# Designing a nanobody against a DUF433 protein

The target is a bacterial DUF433 domain-containing protein.

Target sequence: MKARFPVPGLERITFDPEVMGGRACIRDTRVTVSLILNLLANGMQVHEILEAYPYLEPEDIHQALKYAAWLSEEWVVPLSPETP

Starting nanobody, numbered sequentially along its chain: QVQLVESGGGSVQAGGSLRLSCAASGSTSRILVMGWFRQAPGKEREGVAALNKRDGSTYYADSVKGRFTVSLDNAKNTVYLQMNSLKPEDTALYYCAALASIYDSGGGPDAELYWGQGTQVTVSA

This is the structural model for those sequences.
Amino acid sequence: MKARFPVPGLERITFDPEVMGGRACIRDTRVTVSLILNLLANGMQVHEILEAYPYLEPEDIHQALKYAAWLSEEWVVPLSPETP
Amino acid sequence: QVQLVESGGGSVQAGGSLRLSCAASGSTSRILVMGWFRQAPGKEREGVAALNKRDGSTYYADSVKGRFTVSLDNAKNTVYLQMNSLKPEDTALYYCAALASIYDSGGGPDAELYWGQGTQVTVSA
């Protein structure tokens, strides 16, 4: 069963147990968020990724980055607007 | 793996309140986000509310802001959804969900989503 990521604005990030073992993918493709991040980290430019994967769109890469940034947030001990 | 068990669903009249609970068990140290989806008959599943376990930040659908509150008991790995001022439009099957890292350290670019069985909420006019 495909599910969208529950945070608004990341509708292109999907999870389906039958696709890539349920890992985060772009829309209905088999392109994982992890693949996009690895391509960028190894120096590939966005336009080069889109040429290599022509079914991807610029917004797919943007949302993959937003998802990864959100997912990788560290637990922060704030100076503490949420502490009583 | 992560298992999720919802409870607290039921029938109430419009204007009433319900509190849903979802207890997580298993590999709970990997859980990054807990939240709630709902699906009404003939509609697509929609996100309702979510809570980031790391920083306590919350997300709400516009249709429930001000009426619903998500909260977490870290000691019990249990997320709650307090639903106030309920409307017939809130009638749906409510699913608990947890987004968990595939890495034991609780971070990284990959995660998987776990779902509960759902609990029915029915709001009569």

Every structure and binding effect described here comes from computation rather than measurement.

## Trial 1: Gly56 to His and Leu99 to Gly

What is your best estimate: do Gly56 to His and Leu99 to Gly strengthen, weaken or preserve the nanobody's binding?

Result: They weaken it, by this estimate, so the starting design remains the current lead.

Leu99, in the binder's CDR3 loop, rests against the target's Phe5, Phe15 and Trp70, while Gly56 in CDR2 has no lasting contact. The variant cannot be placed reliably on the target. Glycine would leave those aromatic rings without a hydrophobic partner, a plausible cause, although neither change is tested alone.

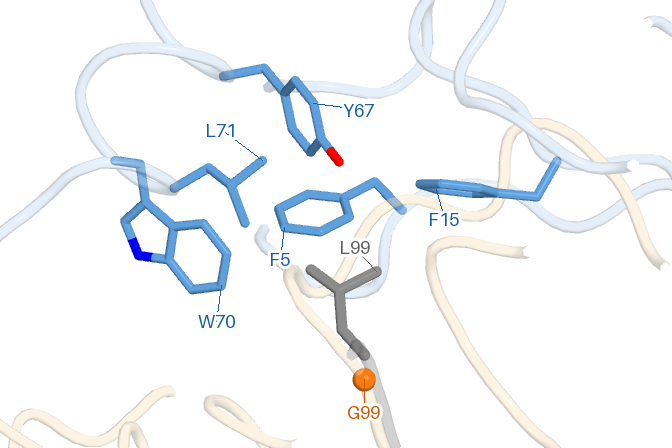
Leu99 to Gly, overlaid on the earlier pose, with the old side chain in gray, the new residue in orange and target Phe5, Phe15 and Trp70 in blue. The close-ups each come from a single predicted structure, whose polar contacts are dashed; the text counts only contacts that most of the models share.

## Trial 2: Asn52 to Asp and Leu113 to Tyr

Would you expect Asn52 to Asp and Leu113 to Tyr to loosen the binder's hold?

Result: No, the predicted hold is about the same. Neither change is kept.

Asn52 in CDR2 grazes the target's Trp70, and Leu113 in CDR3 lies against its Phe15. The variant's pose is uncertain, so this is weak evidence that an acid and a larger ring fit here.

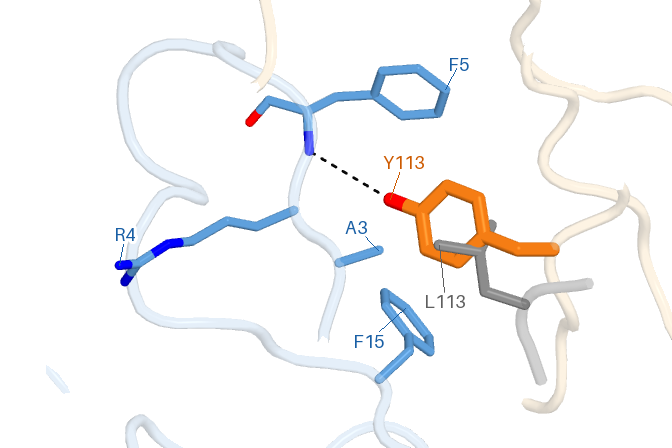
Leu113 to Tyr, with target Ala3, Arg4, Phe5 and Phe15.

## Trial 3: Asp55 to Phe and Leu99 to Pro

Does pairing Asp55 to Phe with Leu99 to Pro improve binding, or is it a liability?

Result: It's a predicted liability, and the current lead stands.

Asp55 in CDR2 has no stable partner, whereas Leu99 faces the target's aromatic cluster. No dependable pose emerges. Proline is shorter than leucine and constrains the backbone, so it may spoil that packing, though Phe55 could also contribute.

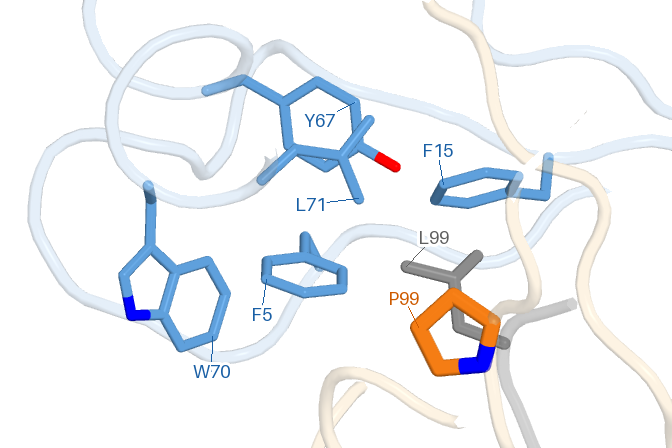
Leu99 to Pro, with target Phe5, Phe15, Tyr67, Trp70 and Leu71.

## Trial 4: Gly56 to His and Glu112 to Tyr

With Gly56 to His and Glu112 to Tyr, would binding be weaker than the current lead's, or stronger?

Result: Probably neither; the predictions are roughly equal. Both changes are dropped.

His56, like the glycine, finds no steady partner. In CDR3, Glu112 skims the target's Gly21 and Gly22, and Tyr112 settles against Gly22. The binder shifts and its Ala50 meets target Pro6, but these added contacts bring no clear benefit.

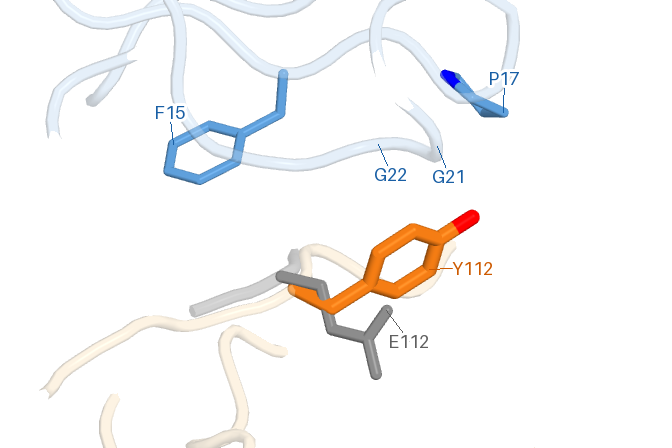
Glu112 to Tyr, with target Phe15, Pro17, Gly21 and Gly22.

## Trial 5: Asn52 to Lys

Would you estimate that Asn52 to Lys strengthens, weakens or preserves binding?

Result: It strengthens binding greatly, by this estimate, and the variant becomes the current lead.

Where asparagine only brushes the target's Trp70, lysine lies against it and hydrogen-bonds to its backbone. Lysine's long, flexible chain and positive tip may suit this spot, where an aromatic ring neighbours acidic residues. The pose also shifts: binder Phe37, in the framework, gains contact with target Arg4, while binder Ala111 leaves target Leu71. The gain belongs to this single change, but may partly act through that repositioning.

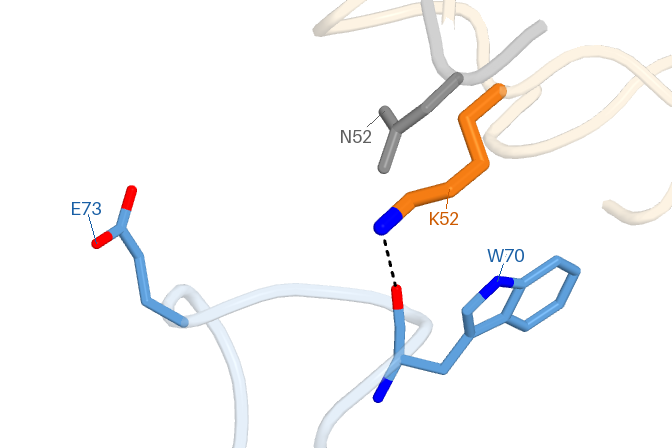
Asn52 to Lys, with target Trp70 and Glu73.

## Trial 6: Ala50 to Gln and Tyr103 to Ser

Would you expect Ala50 to Gln and Tyr103 to Ser to loosen the hold?

Result: Yes, the modelled hold loosens sharply. The current lead stays.

Ala50 in CDR2 sits against the target's Phe5, while Tyr103 in CDR3 makes no consistent contact. The variant has no trustworthy pose. Burying a polar amide beside phenylalanine could be costly, but losing the tyrosine might also disturb CDR3.

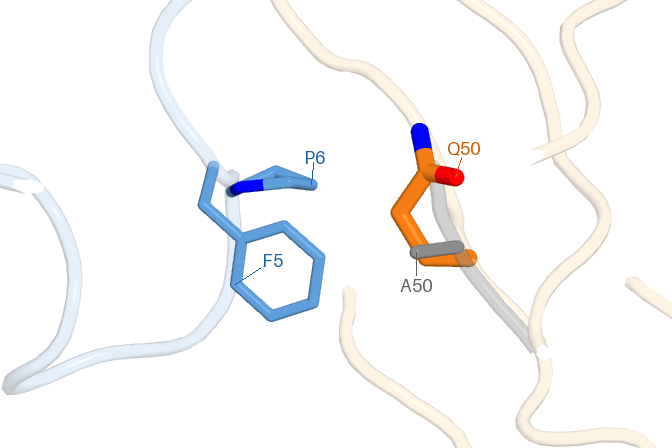
Ala50 to Gln, with target Phe5 and Pro6.

## Trial 7: Ala50 to Ile and Asp110 to Tyr

Do Ala50 to Ile and Asp110 to Tyr improve binding, or are they a liability?

Result: They improve predicted binding, and both join Lys52 in the current lead.

Ile50 keeps alanine's contact with target Phe5 and also reaches Pro6 and Trp70, suggesting that it fills a hydrophobic space. In CDR3, Tyr110 trades aspartate's salt bridge with target Arg23 for contact with target Ser34. Elsewhere, binder Glu44 forms a salt bridge with target Arg4, and binder Arg54 hydrogen-bonds to the backbone of target Ser72. The credit cannot be divided between the changes.

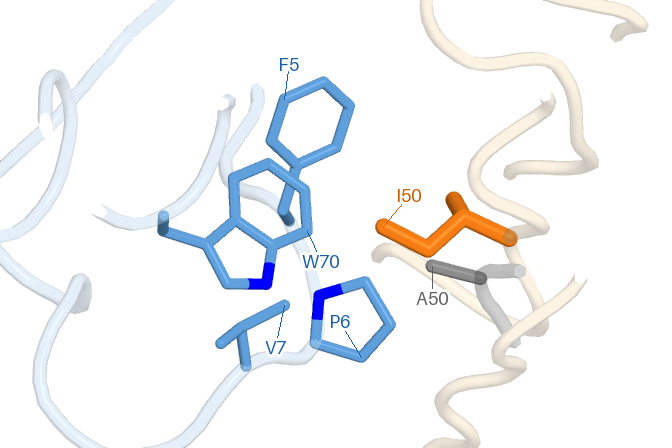
Ala50 to Ile, with target Phe5, Pro6, Val7 and Trp70.

## Trial 8: Ile102 to Thr

Would the Ile102 to Thr variant bind more weakly than the current lead, or more strongly?

Result: Probably neither; computed binding is roughly equal, and the change is not kept.

Neither side chain at this CDR3 position engages the target steadily, which may explain the tolerance. The salt bridge from binder Glu44 to target Arg4 disappears without evident cost.

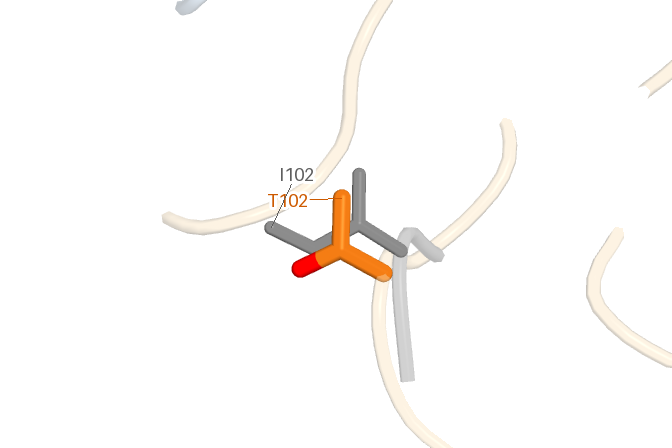
Ile102 to Thr, with no target residue near enough to show.

## Trial 9: Ile50 to Arg and Glu112 to Gln

By your best estimate, do Ile50 to Arg and Glu112 to Gln strengthen, weaken or preserve binding?

Result: They weaken it severely, by this estimate, and are discarded.

Ile50 nestles among the target's Phe5, Pro6 and Trp70, and Glu112 now rests against its Gly22 and Arg23. The variant's placement is unresolved. A long, charged arginine in a hydrophobic space is the likelier culprit, though that is an inference.

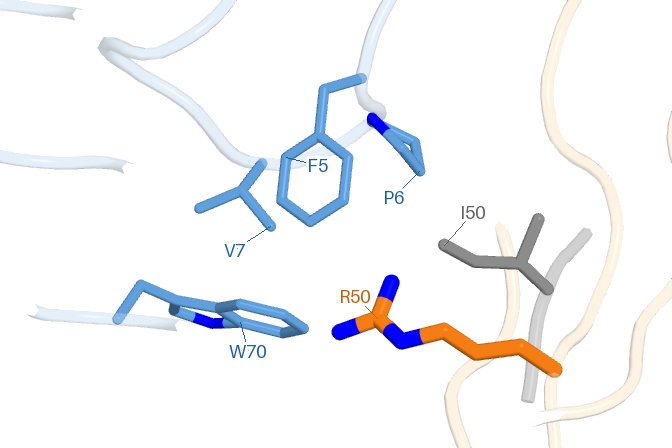
Ile50 to Arg, with target Phe5, Pro6, Val7 and Trp70.

## Trial 10: Lys52 to Pro and Gly108 to Arg

Would you expect Lys52 to Pro and Gly108 to Arg to loosen the binder's grip?

Result: Yes, the predicted grip is far looser. Neither change carries forward.

Proline cannot donate a hydrogen bond as Lys52 does to the target's Trp70 backbone. Gly108 in CDR3 lightly touches target Tyr67 and Leu71, where arginine might be crowded. Without a credible pose for the variant, both explanations stay open.

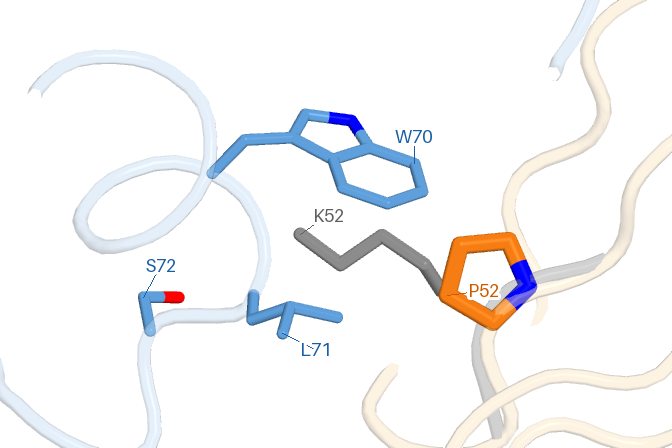
Lys52 to Pro, overlaid on the earlier pose, with target Trp70, Leu71 and Ser72.

## Trial 11: Leu99 to Val and Glu112 to His

Does combining Leu99 to Val with Glu112 to His improve binding, or is it a liability?

Result: It's a major liability in the prediction, so the current lead holds.

Leu99 now contacts the target's Phe5, Phe15 and Leu71, and Glu112 its Gly22 and Arg23. The new contacts cannot be established. Valine is hydrophobic but shorter, so leucine's reach may matter. Glycine, proline and valine here all accompany losses, though always alongside another change.

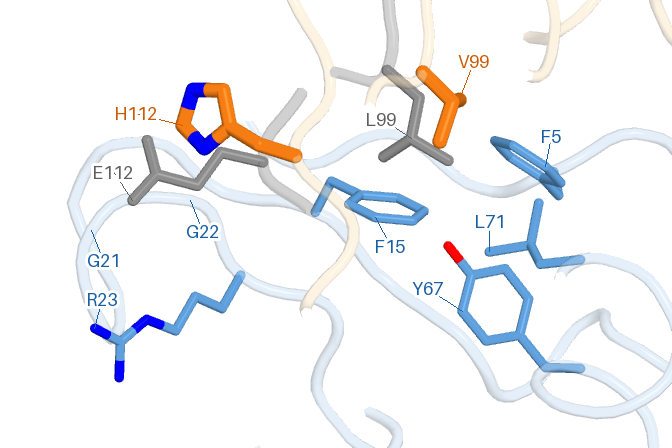
Leu99 to Val and Glu112 to His, with target Phe5, Phe15, Gly22, Arg23 and Leu71.

## Trial 12: Asp55 to Ser and Glu112 to Lys

With Asp55 to Ser and Glu112 to Lys, would binding be weaker than the current lead's, or stronger?

Result: Stronger, most likely, as modelled. Both changes enter the current lead.

Unlike the unengaged aspartate, Ser55 hydrogen-bonds to target Glu74 through both backbone and side chain. Lys112 only skims target Gly21 and Gly22, giving up glutamate's closer contact with Gly22 and Arg23.

Binder Leu32 gains contact with target Glu74 and Trp75, and binder Lys52 with Glu74. Meanwhile, binder Arg54, Pro109 and Tyr110 release target Ser72, Leu37 and Ser34, respectively. Removing a negative charge may let CDR2 approach the acidic helix, but Ser55 is not tested alone.

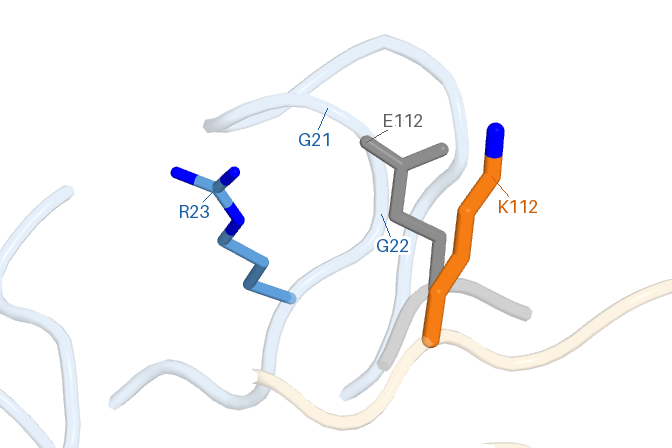
Glu112 to Lys, with target Gly21, Gly22 and Arg23.

## Trial 13: Asp104 to Gly

What is your estimate: does Asp104 to Gly strengthen, weaken or preserve binding?

Result: It roughly preserves it, by this estimate. The current lead keeps Asp104.

This CDR3 aspartate forms a salt bridge with target Arg23, and glycine makes no lasting contact. Binder Ser101 and Ala111 also leave target Trp75, while binder Tyr110 regains target Ser34. The bridge seems dispensable, perhaps because water competes well for charged groups.

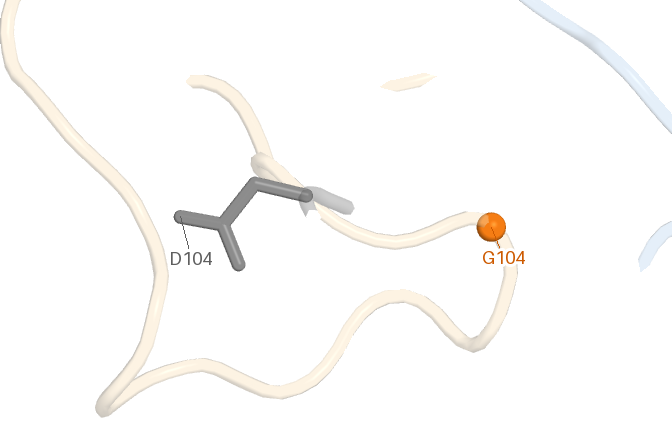
Asp104 to Gly, with the old binder overlaid on the new pose and no target residue close enough to draw.

## Trial 14: Gly106 to Ser

Would you expect Gly106 to Ser to loosen the hold?

Result: No, the computed hold is essentially unchanged, and Gly106 stays.

Neither residue at this CDR3 position has a steady target partner, so the added hydroxyl apparently has little to offer or disrupt.

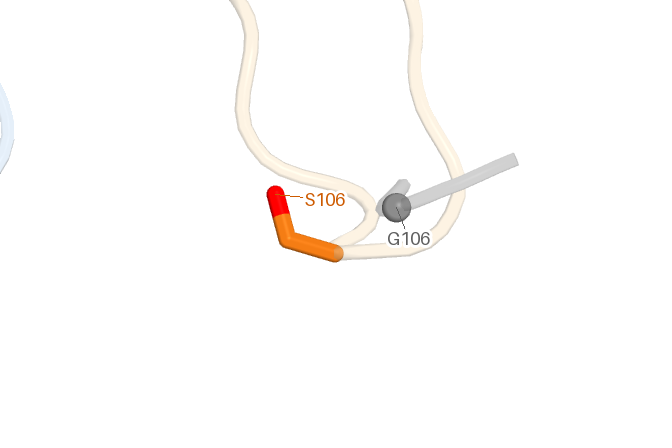
Gly106 to Ser, with no target residue within drawing range.

## Trial 15: Leu32 to Ile and Tyr59 to His

Do Leu32 to Ile and Tyr59 to His improve binding, or are they a liability?

Result: They're a predicted liability and are left behind.

In CDR2, His59 retains tyrosine's contacts with target Val7 and Trp70, including the hydrogen bond to Trp70. In CDR1, Leu32 spans target Leu71, Glu74 and Trp75, but Ile32 reaches only Glu74. Binder Lys53 loses its backbone hydrogen bond to Glu74, and binder Ser101 and Ala111 lose Trp75, although binder Tyr110 regains target Ser34. Isoleucine's branching may fit the helix less well, but a cost from His59 cannot be excluded.

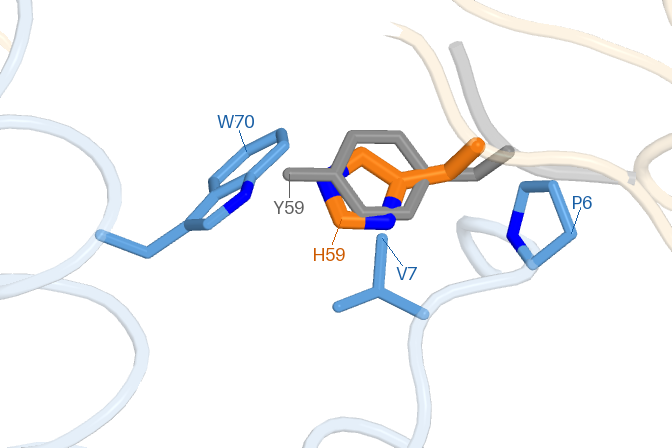
Tyr59 to His, with target Pro6, Val7 and Trp70.

## Trial 16: Lys52 to Asn and Tyr110 to Gln

With Lys52 to Asn and Tyr110 to Gln, would binding be weaker than the current lead's, or stronger?

Result: Much weaker, the prediction suggests. The current lead is retained.

Asn52 keeps lysine's contact with target Trp70 and the hydrogen bond to its backbone, but lacks lysine's salt bridge to target Glu73 and contact with Glu74. Gln110, like tyrosine, lies against target Arg23, and adds a hydrogen bond to it. Binder Ser55 gains contacts with Glu73, while binder Leu32 loses target Glu74 and Trp75, and binder Lys53 loses its bond to Glu74. Lysine's value may therefore lie in reach and charge more than in the Trp70 bond, though Gln110 could share the blame.

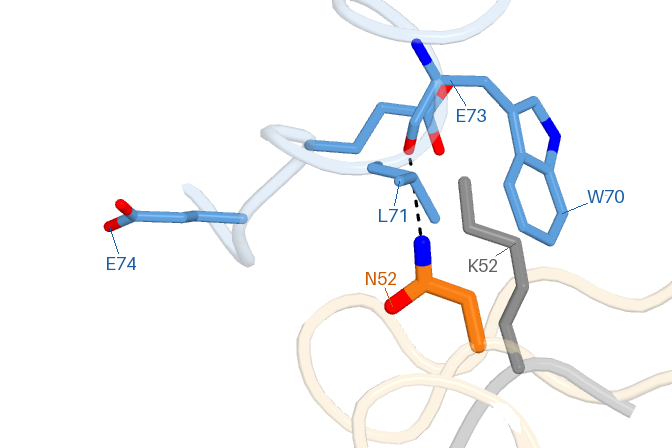
Lys52 to Asn, with target Trp70, Leu71, Glu73 and Glu74.

## The final design

The best design comes from trial 12 and is predicted to bind far better than the start. It carries Ala50 to Ile, Asn52 to Lys, Asp55 to Ser, Asp110 to Tyr and Glu112 to Lys.

Final sequence: QVQLVESGGGSVQAGGSLRLSCAASGSTSRILVMGWFRQAPGKEREGVAILKKRSGSTYYADSVKGRFTVSLDNAKNTVYLQMNSLKPEDTALYYCAALASIYDSGGGPYAKLYWGQGTQVTVSA

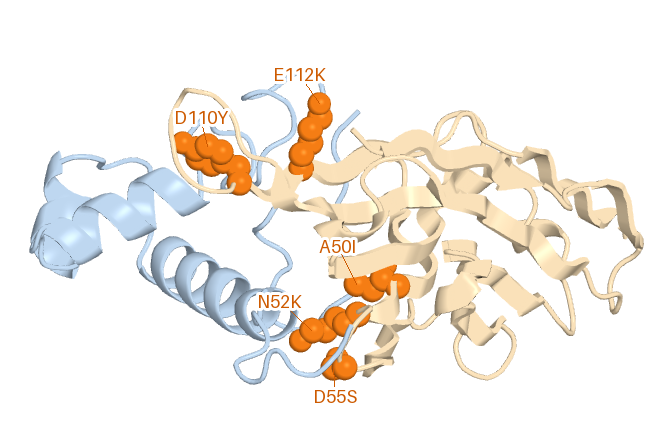
The whole final complex, with the target in pale blue, the binder in pale orange and side chains that differ from the start as orange spheres.

## What this target wants from a binder

The predictions favor well-fitted hydrophobic side chains against the target's Phe5, Pro6, Phe15, Trp70 and Leu71. Binder Ile50 and Leu99 cover this surface, supported by Val33, Phe37, Tyr59 and Leu113. Variants with polar or charged residues at 50, or shorter ones at 99, all fare worse, though each carries a second change.

Along the target's Glu73, Glu74 and Trp75, the predictions favor a long, positive side chain at binder position 52, the only gain traced to a single change. More tentatively, they favor a small, neutral hydrogen-bonding residue at 55 and leucine at 32. They argue against replacing Lys52 with proline or asparagine.

Binder positions 102, 104 and 106 tolerate the changes tried, and salt bridges to target Arg4 and Arg23 appear optional. The favored binder keeps the aromatic patch covered while meeting the acidic helix with positive charge and hydrogen bonds.